# Editing an antibody against a Micromonospora flavin reductase

The antibody Fv followed here covers a mostly helical surface of a flavin reductase from Micromonospora. Methionine, alanine and leucine side chains form a nonpolar patch, bordered by tyrosines and more polar residues.

Target sequence: MSVPDHGIRLRRSPYRRVSREHVAARPSWRCRVCGAPWPCSPARLALLTEYRGHRTNLLMYLAALMLEAAGQLPPTAAPTLATRFLTWARRPSSPDWHP

Starting antibody: VH: EVQLVESGGGLVQPGGSLRLSCAASGFTISLGFMNWVRQAPGKGLEWVGEILAVPLWETTHYAESVKGRFTISRDDSKNSLYLQMNSLKTEDTAVYYCARRQPDPRSYLGFHSYLDPWGQGTTVTVSS VL: DIVMTQTPLSLSVTPGQPASISCKSSQSLLFRGRFNYLNWVLQKPGQSPQRLIYEASNRASGVPDRFSGSGSGTDFTLKISRVEAEDVGVYYCMQDQPFITFGQGTKLEIK

The two are predicted to dock like this:
């Protein structure tokens, strides 16, 4: 997507100056950098890149985090947690997905 | 406080069957990544298999030496893990441990895990 | 699938002296330049196995700082800077990428 450049305001974002990894704050489970519900888009990309070829290990990690989040988030969040934490990490490109 | 206790070991003849149990306390077993590991007399540790946590559909995975003969399951109402062993061979003689694989979420972007806790083990002897 | 090879298989050490155990994997355990899927486990005589080191170099809770792990990729080392009598047992390296394989074990004895 191409967005017109507003110049200095976009280049001086506070999140760019924080120099923090896109990790979840507890107990809110919002990204410490961008404020979006974690895993945010940059965190998802980083995790998929880091775990390339190791998808089962990624899914194990995300499941553990999902279970922690389930204990900290309001009960009304429970139905959405699998989609939020796991579904985007499944590998749809191969019909014989395996660890 | 977190504890695993195995039971159900004993003497069985080749070709027989046996079911091992592992009772968990201090955590909910269906939310764990649960493993069986065995140790033949005078030998090293050998991984037997793993059942993944409920969010990963409790899929099961086995060492080639036991695939097709052993089945891992669990029962949430009893907070227990099971190993069903069929078509037993003398080389299945071992102490069988259950152990939890625990991811440490404090890693900043990584995943690492280790087996903790381990049970005390239950002995299976397959002999004529 | 992944073969874990330990050397030596047996080690006899005078108390207070260092010990070193090598573990080699048939495939790289290094994950994106950051993690190694490599763990160390100790089994003391007559006991069930217990955690020692995870992610190649991180000591589990309660493990004395005389234990250190190092290495990356396919070559890993466990060191004990000064061996004590309580360190007797069998040390195993273990990979978990994603399922578990153990090395043969290294028996540490005290002279």
């Amino acid at each position: 997507m191409s967005v017109p450049d507003h110049g200095i305001r976009l280049r001086r974002s506070p999140y760019r100056r924080v120099s923090r990894e896109h990790v979840a704050a507890r107990p809110s489970w919002r990204c410490r950098v961008c404020g979006a519900p974690w895993p945010c888009s940059p965190a998802r990309l980083a995790l998929l890149t880091e775990y390339r070829g190791h998808r089962t290990n990624l899914l194990m990690y995300l499941a553990a985090l999902m279970l922690e989040a389930a204990g900290q988030l309001p009960p009304t969040a429970a139905p959405t947690l699998a989609t939020r934490f796991l579904t985007w990490a499944r590998r749809p490109s191969s019909p014989d997905w395996h660890p | 406080e977190v504890q695993l206790v195995e039971s159900g070991g004993g003497l069985v003849q080749p070709g027989g069957s046996l079911r091992l149990s592992c009772a968990a306390s201090g955590f909910t077993i269906s939310l764990g990544f649960m493993n069986w590991v065995r140790q033949a007399p005078g030998k090293g540790l050998e991984w037997v298999g793993e059942i993944l946590a409920v969010p990963l559909w409790e899929t099961t995975h086995y060492a080639e030496s036991v695939k097709g003969r052993f089945t891992i399951s669990r029962d949430d109402s009893k907070n227990s893990l099971y190993l069903q062993m069929n078509s037993l061979k003398t080389e299945d003689t071992a102490v069988y441990y259950c152990a939890r694989r625990q991811p440490d979420p404090r890693s900043y972007l990584g995943f690492h895990s280790y087996l903790d806790p381990w049970g005390q083990g239950t002995t299976v002897t397959v002999s004529s | 699938d992944i073969v874990m090879t330990q050397t030596p298989l047996s080690l006899s050490v005078t108390p207070g002296q260092p010990a070193s155990i090598s573990c080699k994997s048939s495939q790289s355990l290094l994950f994106r330049g950051r993690f190694n899927y490599l763990n160390w486990v100790l089994q003391k005589p007559g006991q069930s196995p217990q955690r020692l080191i995870y992610e190649a170099s991180n000591r589990a809770s309660g493990v004395p700082d005389r234990f250190s792990g190092s290495g990356s990729g396919t070559d890993f080392t466990l060191k004990i800077s000064r061996v004590e009598a309580e360190d007797v047992g069998v040390y195993y390296c273990m990979q978990d990428q994603p399922f578990i394989t153990f090395g043969q074990g290294t028996k540490l004895e005290i002279k």

Every structure and binding effect below is a computer prediction, not a measurement. Numbering is sequential along each chain.

At the start, heavy-chain loops cover target Met60, Ala64 and Leu67, while light-chain loops meet target His54, Thr56 and Asn57. Each step edits the baseline, the best design so far.

## Light-chain Q97L/P98A

What happens when CDR-L3 trades an amide and a ring for simple nonpolar side chains? By the model, binding is about as likely, so the baseline stays. Light-chain Leu97 loses glutamine's hydrogen bond to target His54 but still rests there, adding a backbone hydrogen bond to target Asn57. Light-chain Ala98 lets go of target Thr56. Gains and losses may cancel.

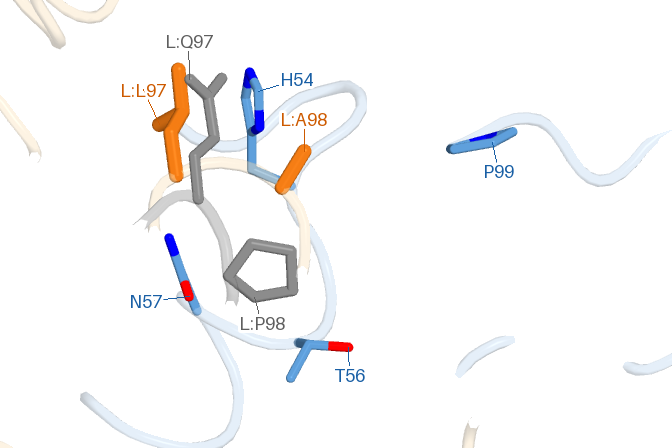
Light-chain Q97L/P98A near target His54, Thr56 and Asn57, with old side chains gray, new ones orange and target residues blue. Throughout, dashed lines are the polar contacts of just the one model drawn; the text counts only contacts that most of the models share.

## Heavy-chain L56Y and light-chain Y37I

Does adding one tyrosine and removing another matter? The modelled chance of binding hardly changes, and neither edit is kept. Heavy-chain residue 56 leaves the patch around target Met60 for Ala78 and Pro79, and light-chain Ile37 only grazes target Asn57. In the shifted pose, heavy-chain Trp57 reaches target Ala82 and Leu86, perhaps compensating.

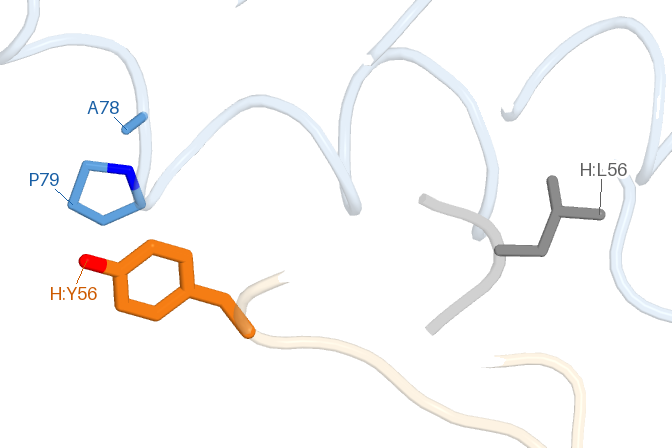
Heavy-chain L56Y by target Ala78 and Pro79, with the old binder overlaid on the new pose.

## Heavy-chain P105G/G110R

What if CDR-H3 loses a proline and gains an arginine? The model rates binding about equally likely, leaving the baseline in place. Both positions are peripheral here: heavy-chain Gly105 loses only glancing contacts, and heavy-chain Arg110 skims target Tyr51 and Tyr61, as glycine does.

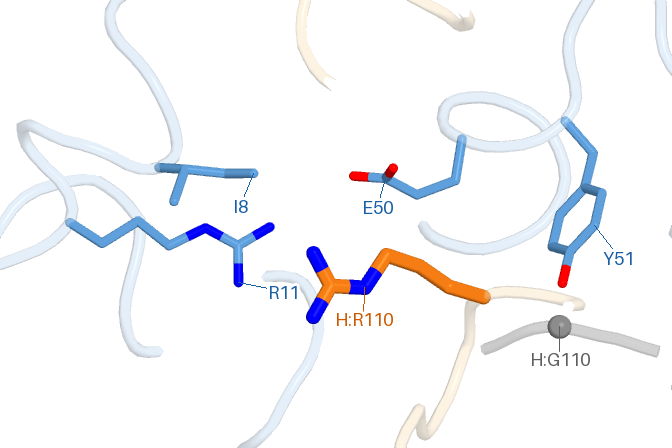
Heavy-chain G110R with target Ile8, Arg11, Glu50 and Tyr51.

## Heavy-chain L31R/V54F/W57Y and light-chain Q97F

How does the design take an arginine and three aromatic replacements? It is more likely to bind, by the model, and becomes the baseline. Heavy-chain Phe54 reaches target Leu67, where valine has no lasting contact, while heavy-chain Arg31 largely withdraws from that leucine. Heavy-chain Tyr57, like the tryptophan, finds no steady partner. Light-chain Phe97 gives up a hydrogen bond and lies against target His54 and Asn57. The phenylalanines plausibly bury more surface, but the pose shifts and no edit is isolated.

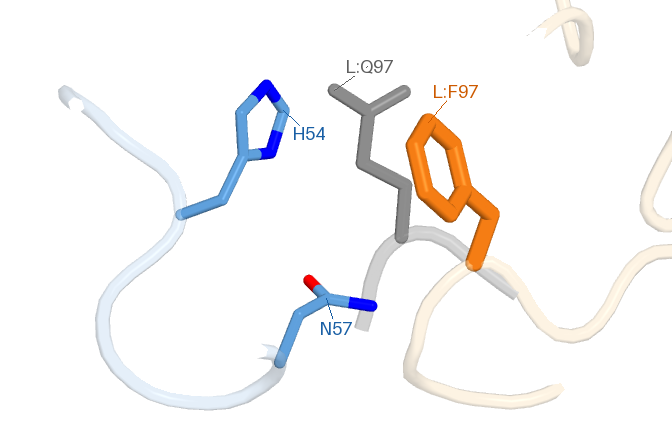
Light-chain Q97F beside target His54 and Asn57.

## Heavy-chain L56F/Y108K

What comes of a ring in CDR-H2 and a lysine in CDR-H3? Binding becomes far less likely in the model, and both edits are dropped. In the baseline, heavy-chain Leu56 nestles among target Leu59, Met60, Ala63 and Leu86. Heavy-chain Tyr108 leans on target Tyr61 and has a backbone hydrogen bond to target Tyr51. Crowding or lost aromatic packing could be responsible, but the variant has no reliable pose to check.

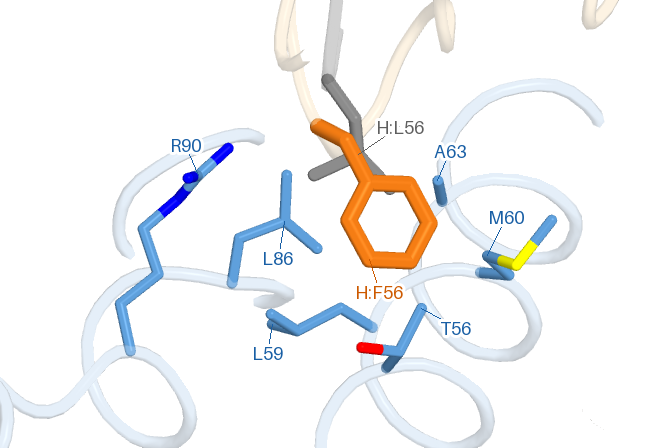
Heavy-chain L56F laid onto the earlier pose, near target Leu59, Met60, Ala63 and Leu86.

## Heavy-chain R31L/Y108G

Suppose leucine returns to CDR-H1 while glycine enters CDR-H3: what follows? The model finds this less likely to bind, so the baseline holds. Heavy-chain Leu31 regains target Leu67, but heavy-chain Gly108 only brushes target Tyr61 and loses the bond to target Tyr51. Removing the ring and loosening the loop may outweigh the restored contact.

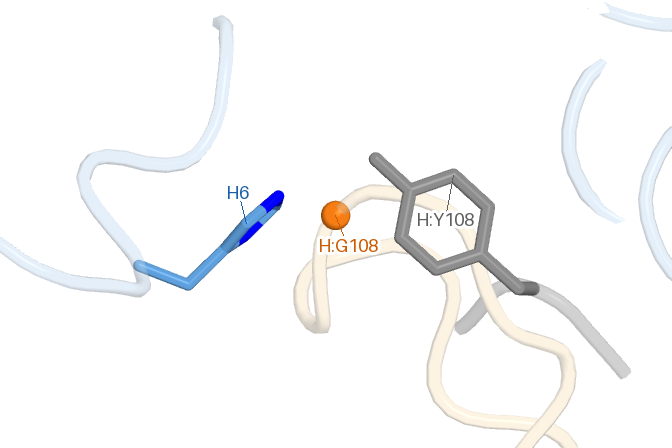
Heavy-chain Y108G with target His6, the old binder superimposed on the new pose.

## Heavy-chain P55L/S107P/Y108G and light-chain P98A

How does that glycine fare alongside rearranged prolines? The variant is less likely to bind, by the model, and is set aside. It adopts a different pose, in which heavy-chain Leu55 lacks proline's contacts with target Ala63, Met66 and Leu86. Heavy-chain Pro107 and Gly108 offer target Tyr61 little, and light-chain Ala98 leaves target Thr56 and Asn57. Altered backbone flexibility in three loops may contribute.

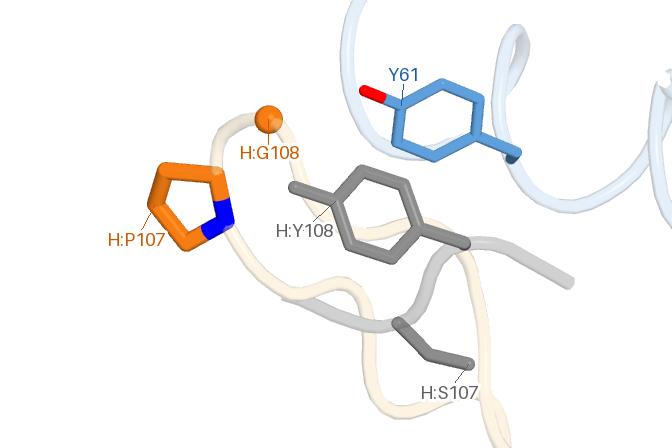
Heavy-chain S107P/Y108G near target Tyr61, with the old binder overlaid on the new pose.

## Heavy-chain Y108G/L109G

What do two more glycines do to CDR-H3? They make binding less likely according to the model, and are not kept. Heavy-chain Gly109 gains a backbone hydrogen bond to target Tyr61, but the tyrosine's packing there is gone again. Every variant lacking heavy-chain Tyr108 has fallen behind so far, suggesting that it matters, though it is never edited alone.

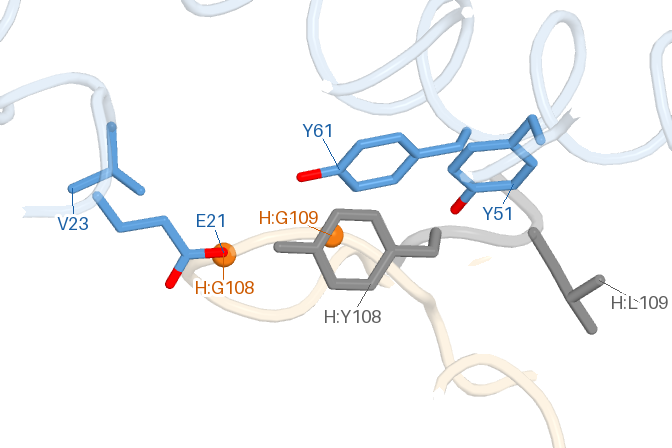
Heavy-chain Y108G/L109G with target Glu21, Val23, Tyr51 and Tyr61, the old binder fitted onto the new pose.

## Heavy-chain L109G and light-chain P98A

What if both CDR3 loops lose some bulk? Predicted binding is far less likely, and the baseline stands. Light-chain Ala98 slips off target Thr56 and Asn57. Heavy-chain residue 109 makes only light contact before and after, yet its neighbour Tyr108 loses hold of target Tyr51 and Tyr61. The replaced residues may help position the loops.

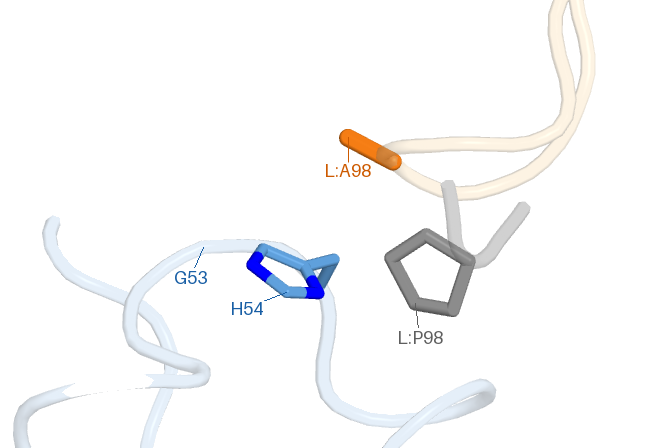
Light-chain P98A near target Gly53 and His54, with the old binder overlaid on the new pose.

## Heavy-chain P103T and light-chain F99Y

How are two new hydroxyl groups received? By the model, the design is far less likely to bind, so both edits are discarded. Light-chain Tyr99 retains little of phenylalanine's contact with target Thr56. Heavy-chain Thr103 grazes target Ala64, as proline does, but heavy-chain Pro105 comes away from target Ala64 and Leu65. Added polarity or a changed loop shape could explain this.

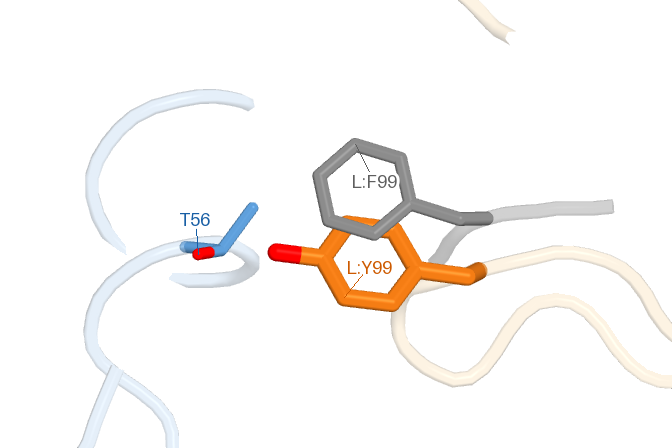
Light-chain F99Y beside target Thr56.

## Heavy-chain M34Y/P55E

What about a tyrosine in CDR-H1 and a glutamate in CDR-H2? This pair is more likely to bind, the model indicates, and gives the new baseline. Neither new residue steadily touches the target, and the proline's contacts vanish. The pose shifts: heavy-chain Phe33 gains target Ala63 and Ala64, heavy-chain Arg31 reaches target Ala70, and heavy-chain Leu52 and Leu56 leave target Met60. The benefit seems indirect, and the contacts do not fully explain it.

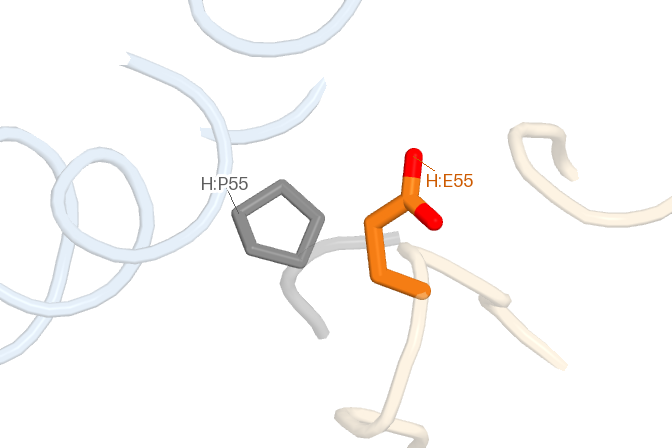
Heavy-chain P55E, with the old binder overlaid on the new pose and no target residue near enough to draw.

## Heavy-chain L52K and light-chain R34P/F35Y/F97T

Where do these edits across three loops lead? They leave the antibody far less likely to bind in the model, and none is retained. No dependable pose emerges. Lysine may put charge where heavy-chain Leu52 meets target Ala63, and threonine removes the ring covering target His54 and Asn57. Light-chain Arg34 and Phe35 have no stable target contacts to lose.

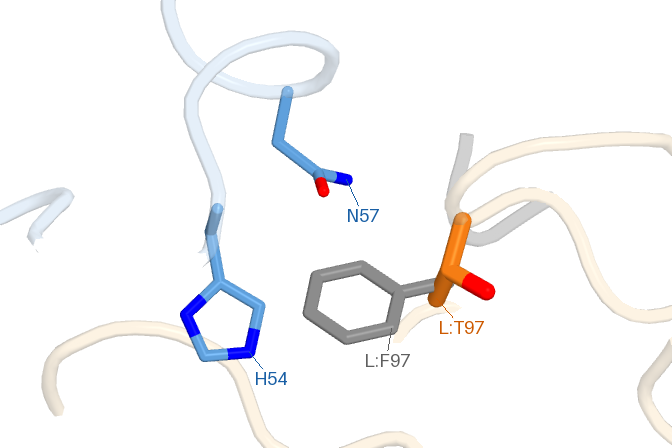
Light-chain F97T placed on the earlier pose, beside target His54 and Asn57.

## Heavy-chain F111Y and light-chain F99V

What happens when one phenylalanine gains a hydroxyl and another shrinks to valine? The model makes binding far less likely, so the baseline is unchanged. Heavy-chain residue 111 loses target Met60 and Tyr61, and light-chain residue 99 loses target Thr56, Met60 and Pro99. Both phenylalanines touch the same methionine, which suggests that it suits large, nonpolar rings.

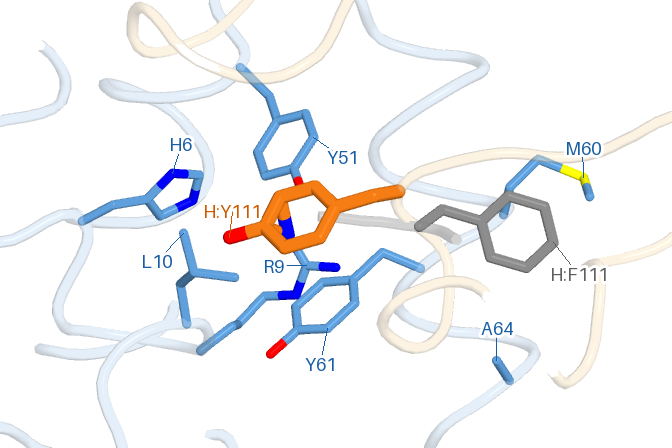
Heavy-chain F111Y with target residues including Tyr51, Met60, Tyr61 and Ala64.

## Heavy-chain F33M/A53D/L109F and light-chain R34L

How does one edit in each of four loops play out? This variant is far less likely to bind, by the model, and is dropped. Its pose is too uncertain to read. In the baseline, heavy-chain Phe33 spans target Met60, Ala63, Ala64 and Leu67, which flexible methionine may cover poorly. Heavy-chain Asp53 could also bring charge near nonpolar target Leu67.

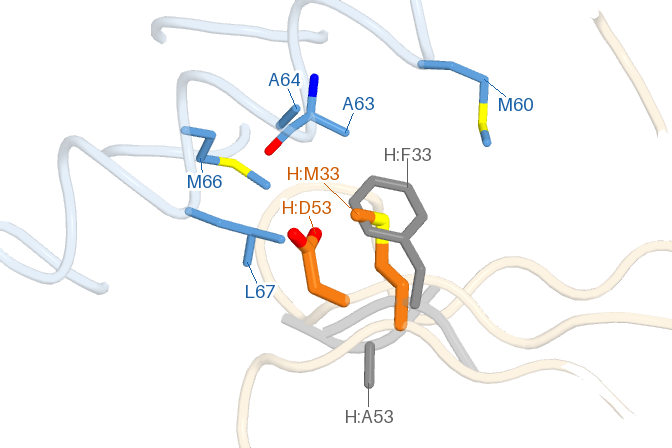
Heavy-chain F33M/A53D set on the earlier pose, near target Met60, Ala63, Ala64 and Leu67.

## Heavy-chain P103V/D104S

What if valine and serine replace proline and aspartate in CDR-H3? Binding is more likely in the model, and both edits join the baseline. Heavy-chain Val103 keeps target Ala64 and adds Met60, while heavy-chain residue 104 still has no steady partner. Heavy-chain Pro105 gains target Tyr61 and Ala64, and heavy-chain Arg106 forms a backbone hydrogen bond to that tyrosine, though heavy-chain Leu109 loses one to target Tyr51. Valine may suit this nonpolar spot better than the similarly shaped threonine tried earlier, but neither is tested alone.

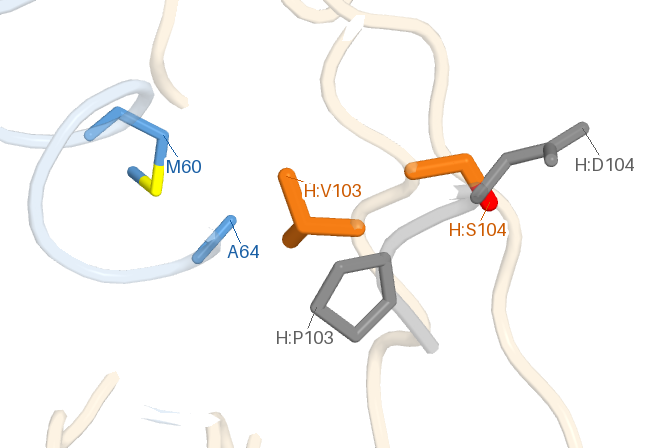
Heavy-chain P103V/D104S by target Met60 and Ala64.

## Heavy-chain Y108K/F111T and light-chain F31T/P98Y

What results from removing three aromatic rings and adding one elsewhere? The model judges the design far less likely to bind, and the edits are rejected. Heavy-chain Lys108 makes a salt bridge with target Glu21 but loses tyrosine's hydrogen bond to target Glu50. Heavy-chain Thr111 and light-chain Tyr98 both lose target Met60, and light-chain Thr31 releases target Tyr51 and His54. The new charge pair apparently cannot repay the lost packing.

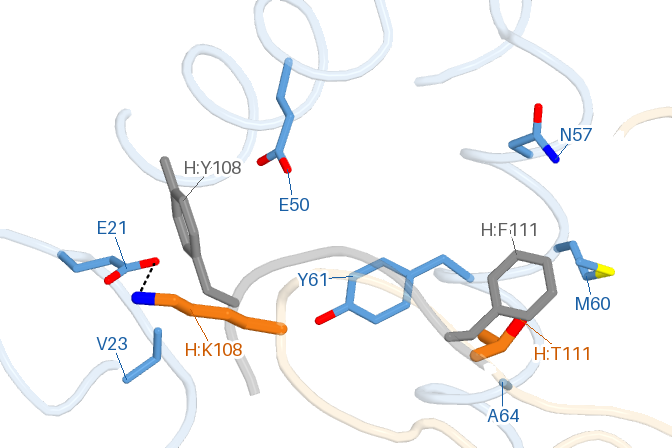
Heavy-chain Y108K/F111T with target residues including Glu21, Glu50, Met60 and Tyr61.

## The edits carried forward

The best design combines heavy-chain L31R/M34Y/V54F/P55E/W57Y/P103V/D104S with light-chain Q97F. By the model, it is far more likely to bind than the start, and its interface is predicted with confidence.

Final antibody: VH: EVQLVESGGGLVQPGGSLRLSCAASGFTISRGFYNWVRQAPGKGLEWVGEILAFELYETTHYAESVKGRFTISRDDSKNSLYLQMNSLKTEDTAVYYCARRQVSPRSYLGFHSYLDPWGQGTTVTVSS VL: DIVMTQTPLSLSVTPGQPASISCKSSQSLLFRGRFNYLNWVLQKPGQSPQRLIYEASNRASGVPDRFSGSGSGTDFTLKISRVEAEDVGVYYCMQDFPFITFGQGTKLEIK

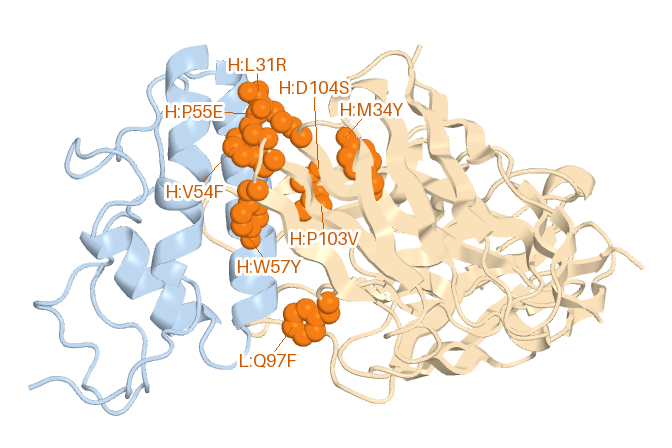
The final complex, with the target pale blue, the binder pale orange and side chains that differ from the start as orange spheres.

The predictions favor nonpolar cover for target Met60 and its helix, supplied by heavy-chain Phe33, Phe54, Val103 and Phe111 and light-chain Pro98 and Phe99. Heavy-chain Tyr57 extends this to target Ala82 and Leu86, while aromatic light-chain Phe31 and Phe97 meet target His54.

They also favor a CDR-H3 that forms backbone hydrogen bonds with target Tyr51 and Tyr61. Target Glu50 takes polar partners: a hydrogen bond from heavy-chain Tyr108 and a salt bridge from light-chain Arg32.

Because edits come in groups, the cautions are inferences. The predictions disfavor glycine at heavy-chain positions 108 and 109, smaller or more polar replacements for the contacting phenylalanines, and charge at heavy-chain positions 52 and 53, beside the nonpolar patch.